User: How does an antibody grip a helical surface where small alanines, which offer little to pack against, sit among charged side chains that are costly to pull out of water? The target is a DUF4404 domain-containing protein from Roseimaritima, possibly a single domain of it.

Target: MTNERLNALLTALHAELESAETLDEQQAAQLKQTLDELKEKLPEEEAESGLVSRLRESAQQFEETHPQLTHTIGSLADALAQIGI

Starting antibody Fv: VH: QVQLPESGPRLVKPSETLSLTCSVSGESISNSSFGWTWIRQHPGKGLEWIGNIYSDGSTNYSPSLKTRLTISIDTSKNQFYLRLNSATAADTAVYYCARDVLLQLEGGTIVIDIDVWGQGTTVTVSS VL: DIVMTQSPLSLPVTPGEPASISCRSSQSLRQSRLLSLLDWYLQKPGQSPQLLIYLGSFQDSGVPDRFSGSGSGTYFTLKISRVEAEDVGVYYCMQSRQLPLTFGQGTKVEIK

Folding the sequences together gives this model.
Amino acid sequence: MTNERLNALLTALHAELESAETLDEQQAAQLKQTLDELKEKLPEEEAESGLVSRLRESAQQFEETHPQLTHTIGSLADALAQIGI
Amino acid sequence: QVQLPESGPRLVKPSETLSLTCSVSGESISNSSFGWTWIRQHPGKGLEWIGNIYSDGSTNYSPSLKTRLTISIDTSKNQFYLRLNSATAADTAVYYCARDVLLQLEGGTIVIDIDVWGQGTTVTVSS
Amino acid sequence: DIVMTQSPLSLPVTPGEPASISCRSSQSLRQSRLLSLLDWYLQKPGQSPQLLIYLGSFQDSGVPDRFSGSGSGTYFTLKISRVEAEDVGVYYCMQSRQLPLTFGQGTKVEIK
């Protein structure tokens, strides 16, 4: 996984989040904040501690109601963990 | 910058083994972000995926070639290899080595794309 | 195996005009709503293929903005907004949704 491909995944997840109309507002805001933090820090490799864990927790929160969002979040979390974030 | 020159015999006799080497420079083949693939192009035709190898040595082969095909990796030389047994005229093609960009998931590995290609080498199978 | 079918197979163009190439897959290539495991490659005359578009719609680094990819599911389109002489060659779509990786037949773009 390269940083360019990772940024593409982040962009797609942001767009998917904006189109998801049945999300709990607090859960969506937390996920959006986490995605924004990752996008700001992605080129510098200094991600805040716990960002990957917050992504995985967000995936669990959406598992029953938004399974495609859950798969996308999980894929992103796995990719970040492999590059050491 | 990453380069992937192919090398090996340009002429192979029928029934013999087609063998090629890809020498990777500018990147370690032990980097788990990438996979290493062989693709061929028959004269005047399109592209055919042959197979790939990951840094841990695991391989994936095209079903049409699997019974004749071996792909291997030597991390100490930063090279990976193609062997295609029992060559026929149908194996005449331009052969490319290339780099896969991988997405590694708990459920398996996905190829996203093929972002770097070698220059290609023509192999002719003929008497 | 997923069969990839391109149309047209030959595309004569005039520089400065738009061009459009379609690609259909025998199975869905969808990874998520906005991501498809579908790439576009250009093979210029005498050269190796080069990546243009990945994940259905994202430009590889250094690819001119006139190239755009769109579509989802089983139908995909590559558009060139204003063709330039350097854009001639054979365009291939490729799916990576499952192994073996499979390519379309290619679309030869040439100046008429």

Model: It has to cover the nonpolar patches while giving nearby polar groups partners. At the start, light L34 and L35 cover target A12, heavy D113 and light D60 form salt bridges with target R5, and the heavy loops hydrogen-bond to target M1 and Q82. All structures and binding effects here are computed, with nothing measured experimentally. Numbering runs sequentially along each chain.

User: What happens with heavy L to T at position 105 and heavy D to Q at position 113?

Model: Predicted binding is sharply reduced, and no reliable pose emerges. In the parent sequence, these CDR-H3 residues rest against target S75 and pair with target R5, respectively. Losing the charge is a plausible cause, but so is shortening the leucine.

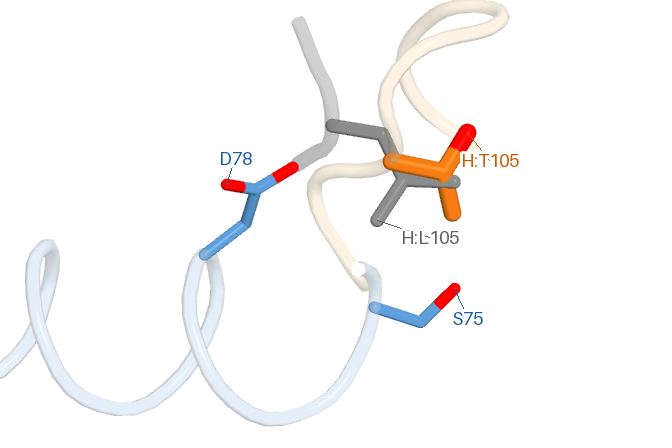
Heavy L to T at position 105, overlaid on the parent pose near target S75 and D78, with the old side chain gray, the new one orange and target residues blue. Here and below, any dashes link polar atoms that lie close in one sampled model; only those that persist from model to model count as bonds in the text.

User: And light R to I at position 33 with light D to L at position 60?

Model: This is predicted to improve binding and becomes the parent sequence. Light 33, in CDR-L1, trades hydrogen bonds to target A15 and S19 for packing against target L9. Light 60 gives up its salt bridge but stops placing a negative charge beside target E4, and heavy D115 now pairs with target R5. Either mutation could be responsible.

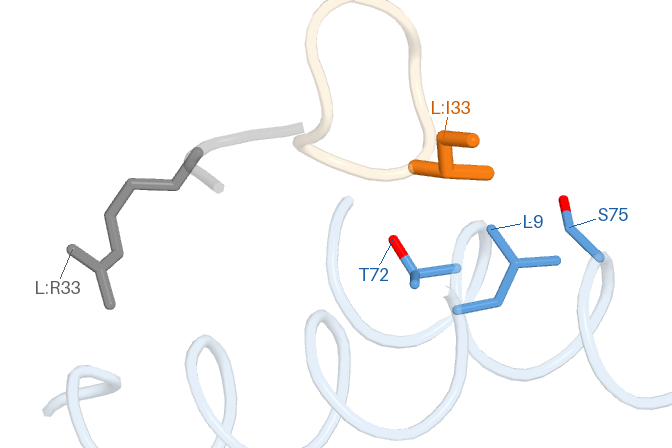
Light R to I at position 33, overlaid in the new pose near target L9, T72 and S75.

User: What about heavy R to T at position 99?

Model: Predicted binding is essentially unchanged, so the parent sequence stays. Neither side chain makes lasting contact with the target from this CDR-H3 position.

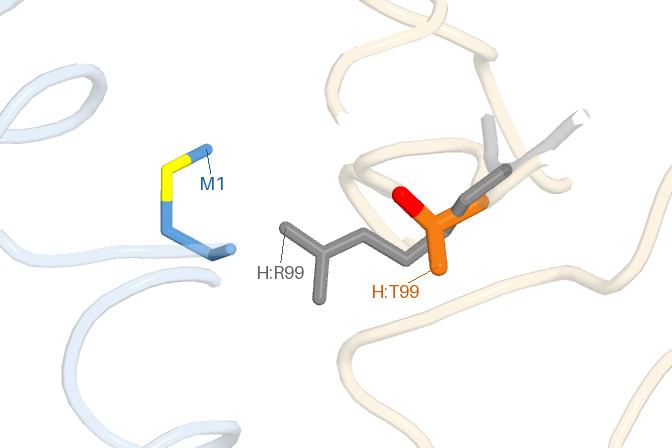
Heavy R to T at position 99, with target M1.

User: Light I to V at position 33, plus light S to N at position 61?

Model: The pair is predicted to be neutral and is not kept. The valine lies against target E16 instead of L9. The asparagine adds some packing and retains a backbone hydrogen bond to target E4, a bond that need not depend on the side chain.

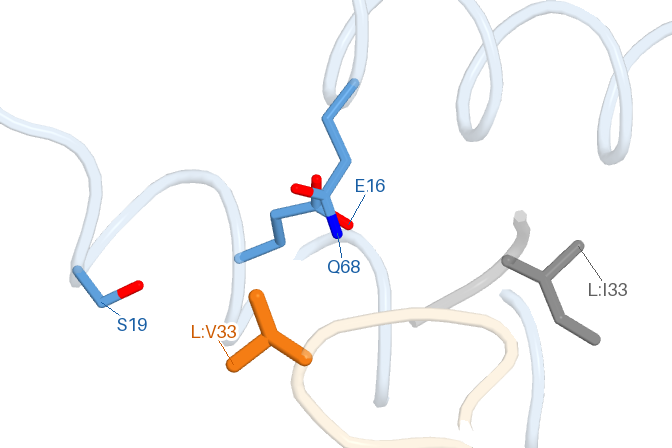
Light I to V at position 33, overlaid in the new pose near target E16, S19 and Q68.

User: How about heavy V to P at position 101 and light S to F at position 61?

Model: They are predicted to be strongly deleterious. In the parent sequence, the valine touches target R5 and the serine bonds to target E4, but the variant cannot be placed with confidence. Proline may distort CDR-H3, or phenylalanine may crowd the interface.

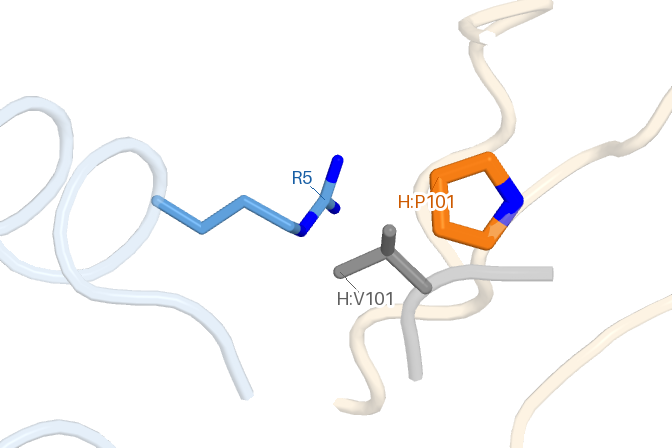
Heavy V to P at position 101, beside target R5.

User: What of heavy D to Y at position 115 with light I to Y at position 33?

Model: This variant is predicted to impair binding severely and has no dependable pose. It removes a carboxylate paired with target R5 and puts a large ring where isoleucine meets target L9. Lost charge and added bulk are both candidate causes.

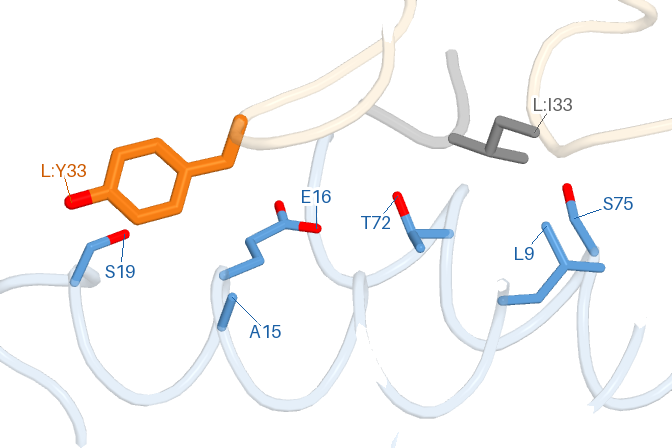
Light I to Y at position 33, overlaid on the parent pose near target L9, E16 and T72.

User: And light Q to Y at position 31 alone?

Model: Predicted binding is improved, and the mutation is carried forward. The glutamine has no stable contact, whereas the tyrosine hydrogen-bonds to target S75. Its long, rigid side chain probably helps CDR-L1 reach that helix.

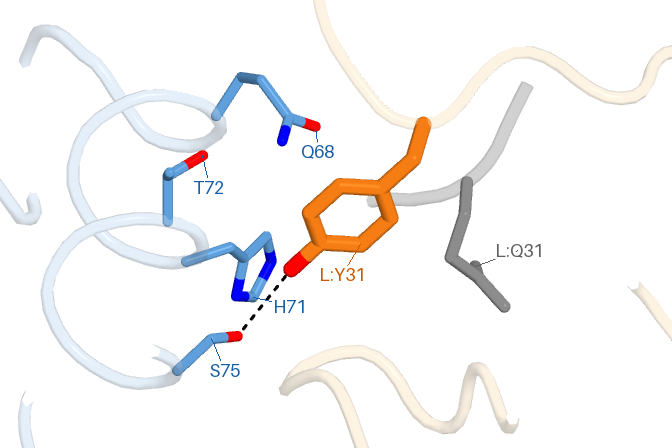
Light Q to Y at position 31, with target Q68, H71, T72 and S75.

User: Heavy D to H at position 113, together with light L to Y at position 34?

Model: Predicted binding is greatly reduced, leaving the pose uncertain. Histidine cannot supply the negative charge that pairs with target R5, and tyrosine may fit less well than leucine over target A12 and A15. This variant cannot separate those effects.

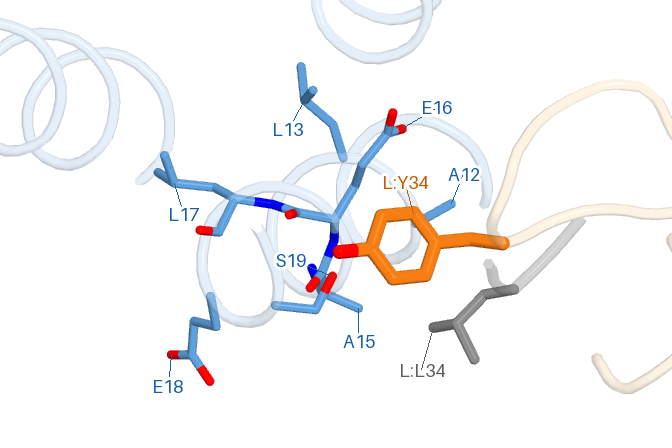
Light L to Y at position 34, overlaid on the parent pose near target A12, A15, E16 and S19.

User: What do heavy L to G at position 102 and light Y to N at position 31 do?

Model: Together they are predicted to be neutral, and the parent sequence stands. The bond to target S75 disappears, while glycine makes a backbone hydrogen bond with target M1, which the leucine only grazes. The pose also shifts, bringing CDR-H3 against target E37 and K41 and taking light L34 off target A12. Gains may offset losses.

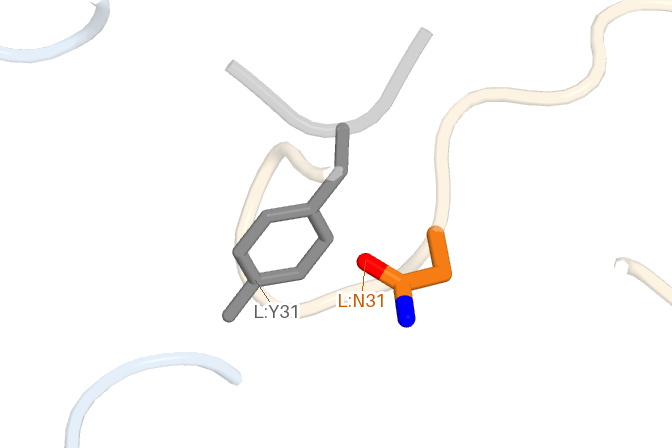
Light Y to N at position 31, overlaid in the new pose, with no target residue near enough to draw.

User: How about heavy E to K at position 106 and light S to A at position 32?

Model: These are predicted to be beneficial, and both are kept. Heavy 106 goes from brushing target D78 to making a backbone hydrogen bond with it. Reversing the charge beside that aspartate may help, although the lysine also approaches the positive target R56. Light 32 stays in marginal contact, and its share is unknown.

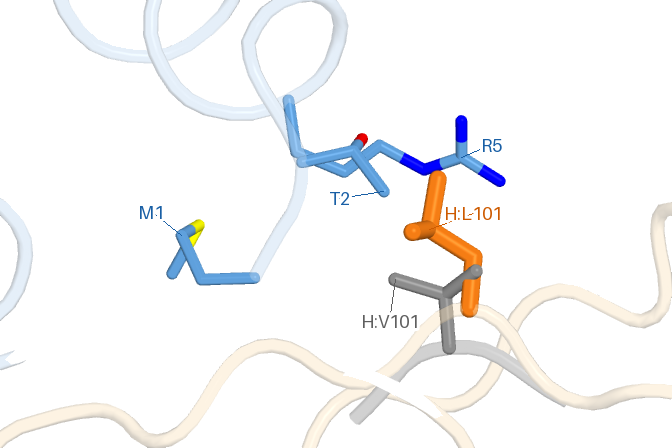
Heavy V to L at position 101, overlaid on the parent pose near target M1, T2 and R5.

User: Taking those in order, how does the variant just before that pair fare, with heavy V to L at position 101 and light L to N at position 55?

Model: It is predicted to impair binding greatly relative to its own parent sequence, which still has heavy E106 and light S32, and it yields no convincing pose. The valine nestles against target T2 and R5, where a longer leucine may not fit. Light L55 only skims target A8, but might support its loop. Neither mutation is kept, so it is heavy K106 and light A32 that go forward.

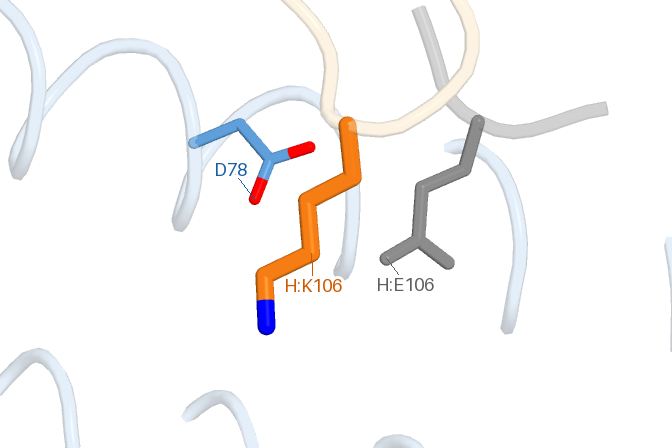
Heavy E to K at position 106, overlaid in the new pose near target D78.

User: And heavy L to Y at position 102 with light Q to I at position 59?

Model: Predicted binding is improved, making this the parent sequence. Heavy 102 keeps its backbone bonds to target M1 and Q82, and light 59 still hardly reaches target E4, so their own contacts do not explain the gain. Elsewhere, heavy S32 gains a bond to target Q82 and heavy V101 packs against target M1 and T2, while heavy K106 loses its bond to target D78.

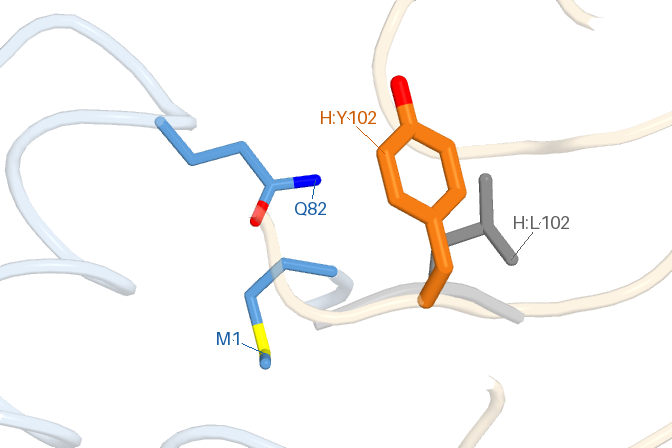
Heavy L to Y at position 102, with target M1 and Q82.

User: What about light Y to R at position 31?

Model: It is predicted to be strongly deleterious. The tyrosine lies against target H71 and S75 and hydrogen-bonds to the latter, whereas arginine finds no lasting partner. Heavy S32 and Y102 also lose their bonds to target Q82. A flexible cation seems a poor substitute for the ring.

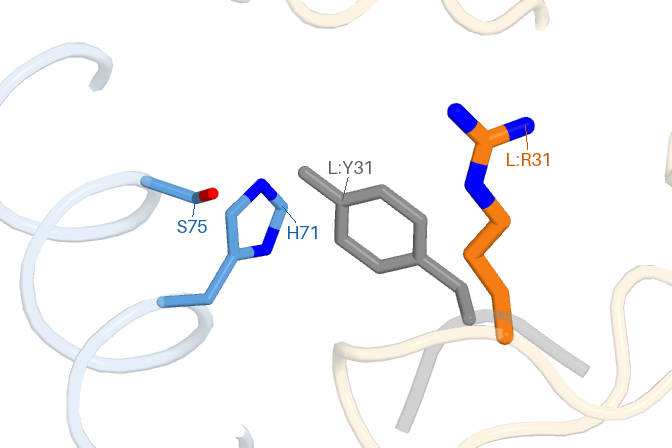
Light Y to R at position 31, with target H71 and S75.

User: Heavy S to H at position 33, plus light L to A at position 60?

Model: Predicted binding is sharply reduced. In CDR-H1, histidine keeps the backbone pairing with target M1 and packs against target M1 and I83, but loses the serine's side-chain hydrogen bond. The alanine retreats from target E4 and R5, and light Y54 comes off target A8. Either mutation may loosen the fit.

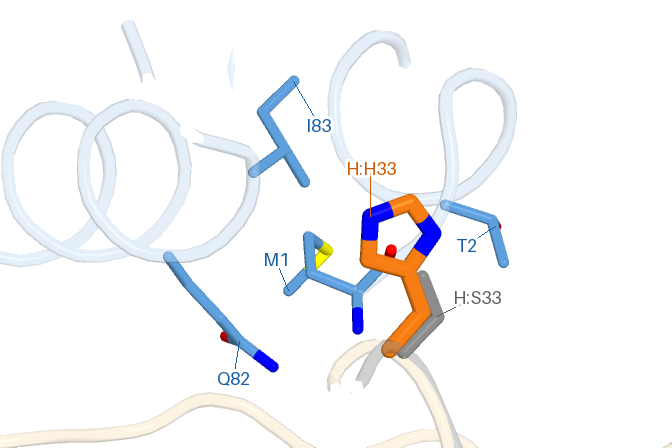
Heavy S to H at position 33, with target M1, T2, Q82 and I83.

User: What happens with light R to L at position 30 and light Y to R at position 31?

Model: The pair is predicted to impair binding severely. Light 30 loses a faint contact with target Q68, and light 31 again lets go of target H71 and S75. The arginine at light 31 does badly alone, so it may suffice to explain this.

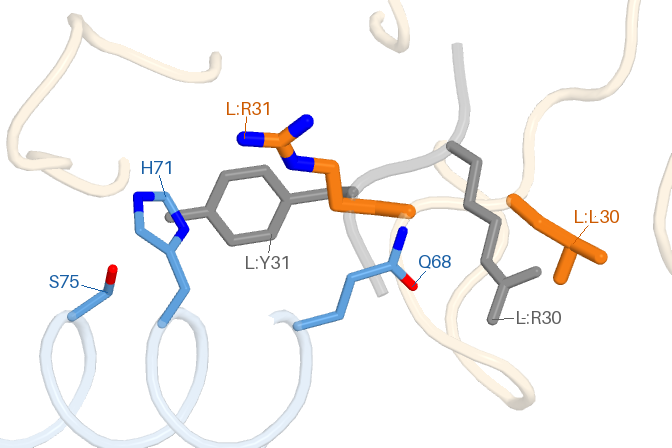
Light R to L at position 30 and Y to R at position 31, with target Q68, H71 and S75.

User: And heavy L to V at position 103 with light L to Y at position 34?

Model: Predicted binding is greatly reduced. The shorter valine still touches target M1 and A79 but misses D78. The tyrosine leaves target A12, lying against A15 and E16 and bonding to S19. That new hydrogen bond apparently fails to repay the lost packing.

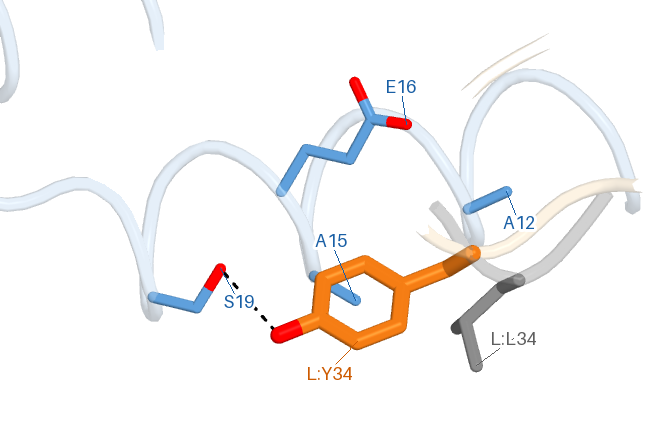
Light L to Y at position 34, with target A12, A15, E16 and S19.

User: Which design comes out best overall?

Model: It is the one carrying heavy Y102 and K106 with light Y31, A32, I33, I59 and L60. Its predicted binding is greatly improved over the start, and its interface is modelled with confidence.

Final Fv: VH: QVQLPESGPRLVKPSETLSLTCSVSGESISNSSFGWTWIRQHPGKGLEWIGNIYSDGSTNYSPSLKTRLTISIDTSKNQFYLRLNSATAADTAVYYCARDVYLQLKGGTIVIDIDVWGQGTTVTVSS VL: DIVMTQSPLSLPVTPGEPASISCRSSQSLRYAILLSLLDWYLQKPGQSPQLLIYLGSFILSGVPDRFSGSGSGTYFTLKISRVEAEDVGVYYCMQSRQLPLTFGQGTKVEIK

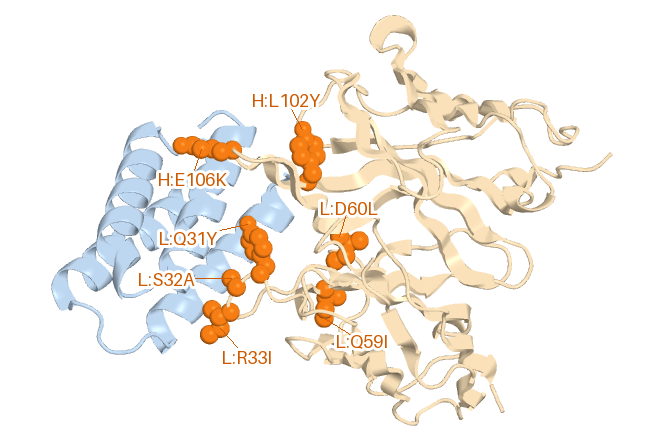
The final complex, with the target pale blue, the binder pale orange and side chains that differ from the start as orange spheres.

User: So what does this target want from a binder?

Model: The predictions favor aspartates at heavy 113 and 115 facing target R5, with a compact valine at heavy 101. Around target M1 and Q82, they favor a small serine at heavy 33, backbone hydrogen bonds from heavy 102 and 104, and leucine at heavy 103. On the light chain, they favor leucine at 34 over target A12 and A15, and tyrosine at 31 against target H71 and S75.

They suggest avoiding acids at light 60 and heavy 106, near target E4 and D78, as well as arginine at light 31 and bulky rings at heavy 33 or light 34. Only the light 31 preferences rest on single mutations; the rest are inferred from paired mutations and modelled contacts.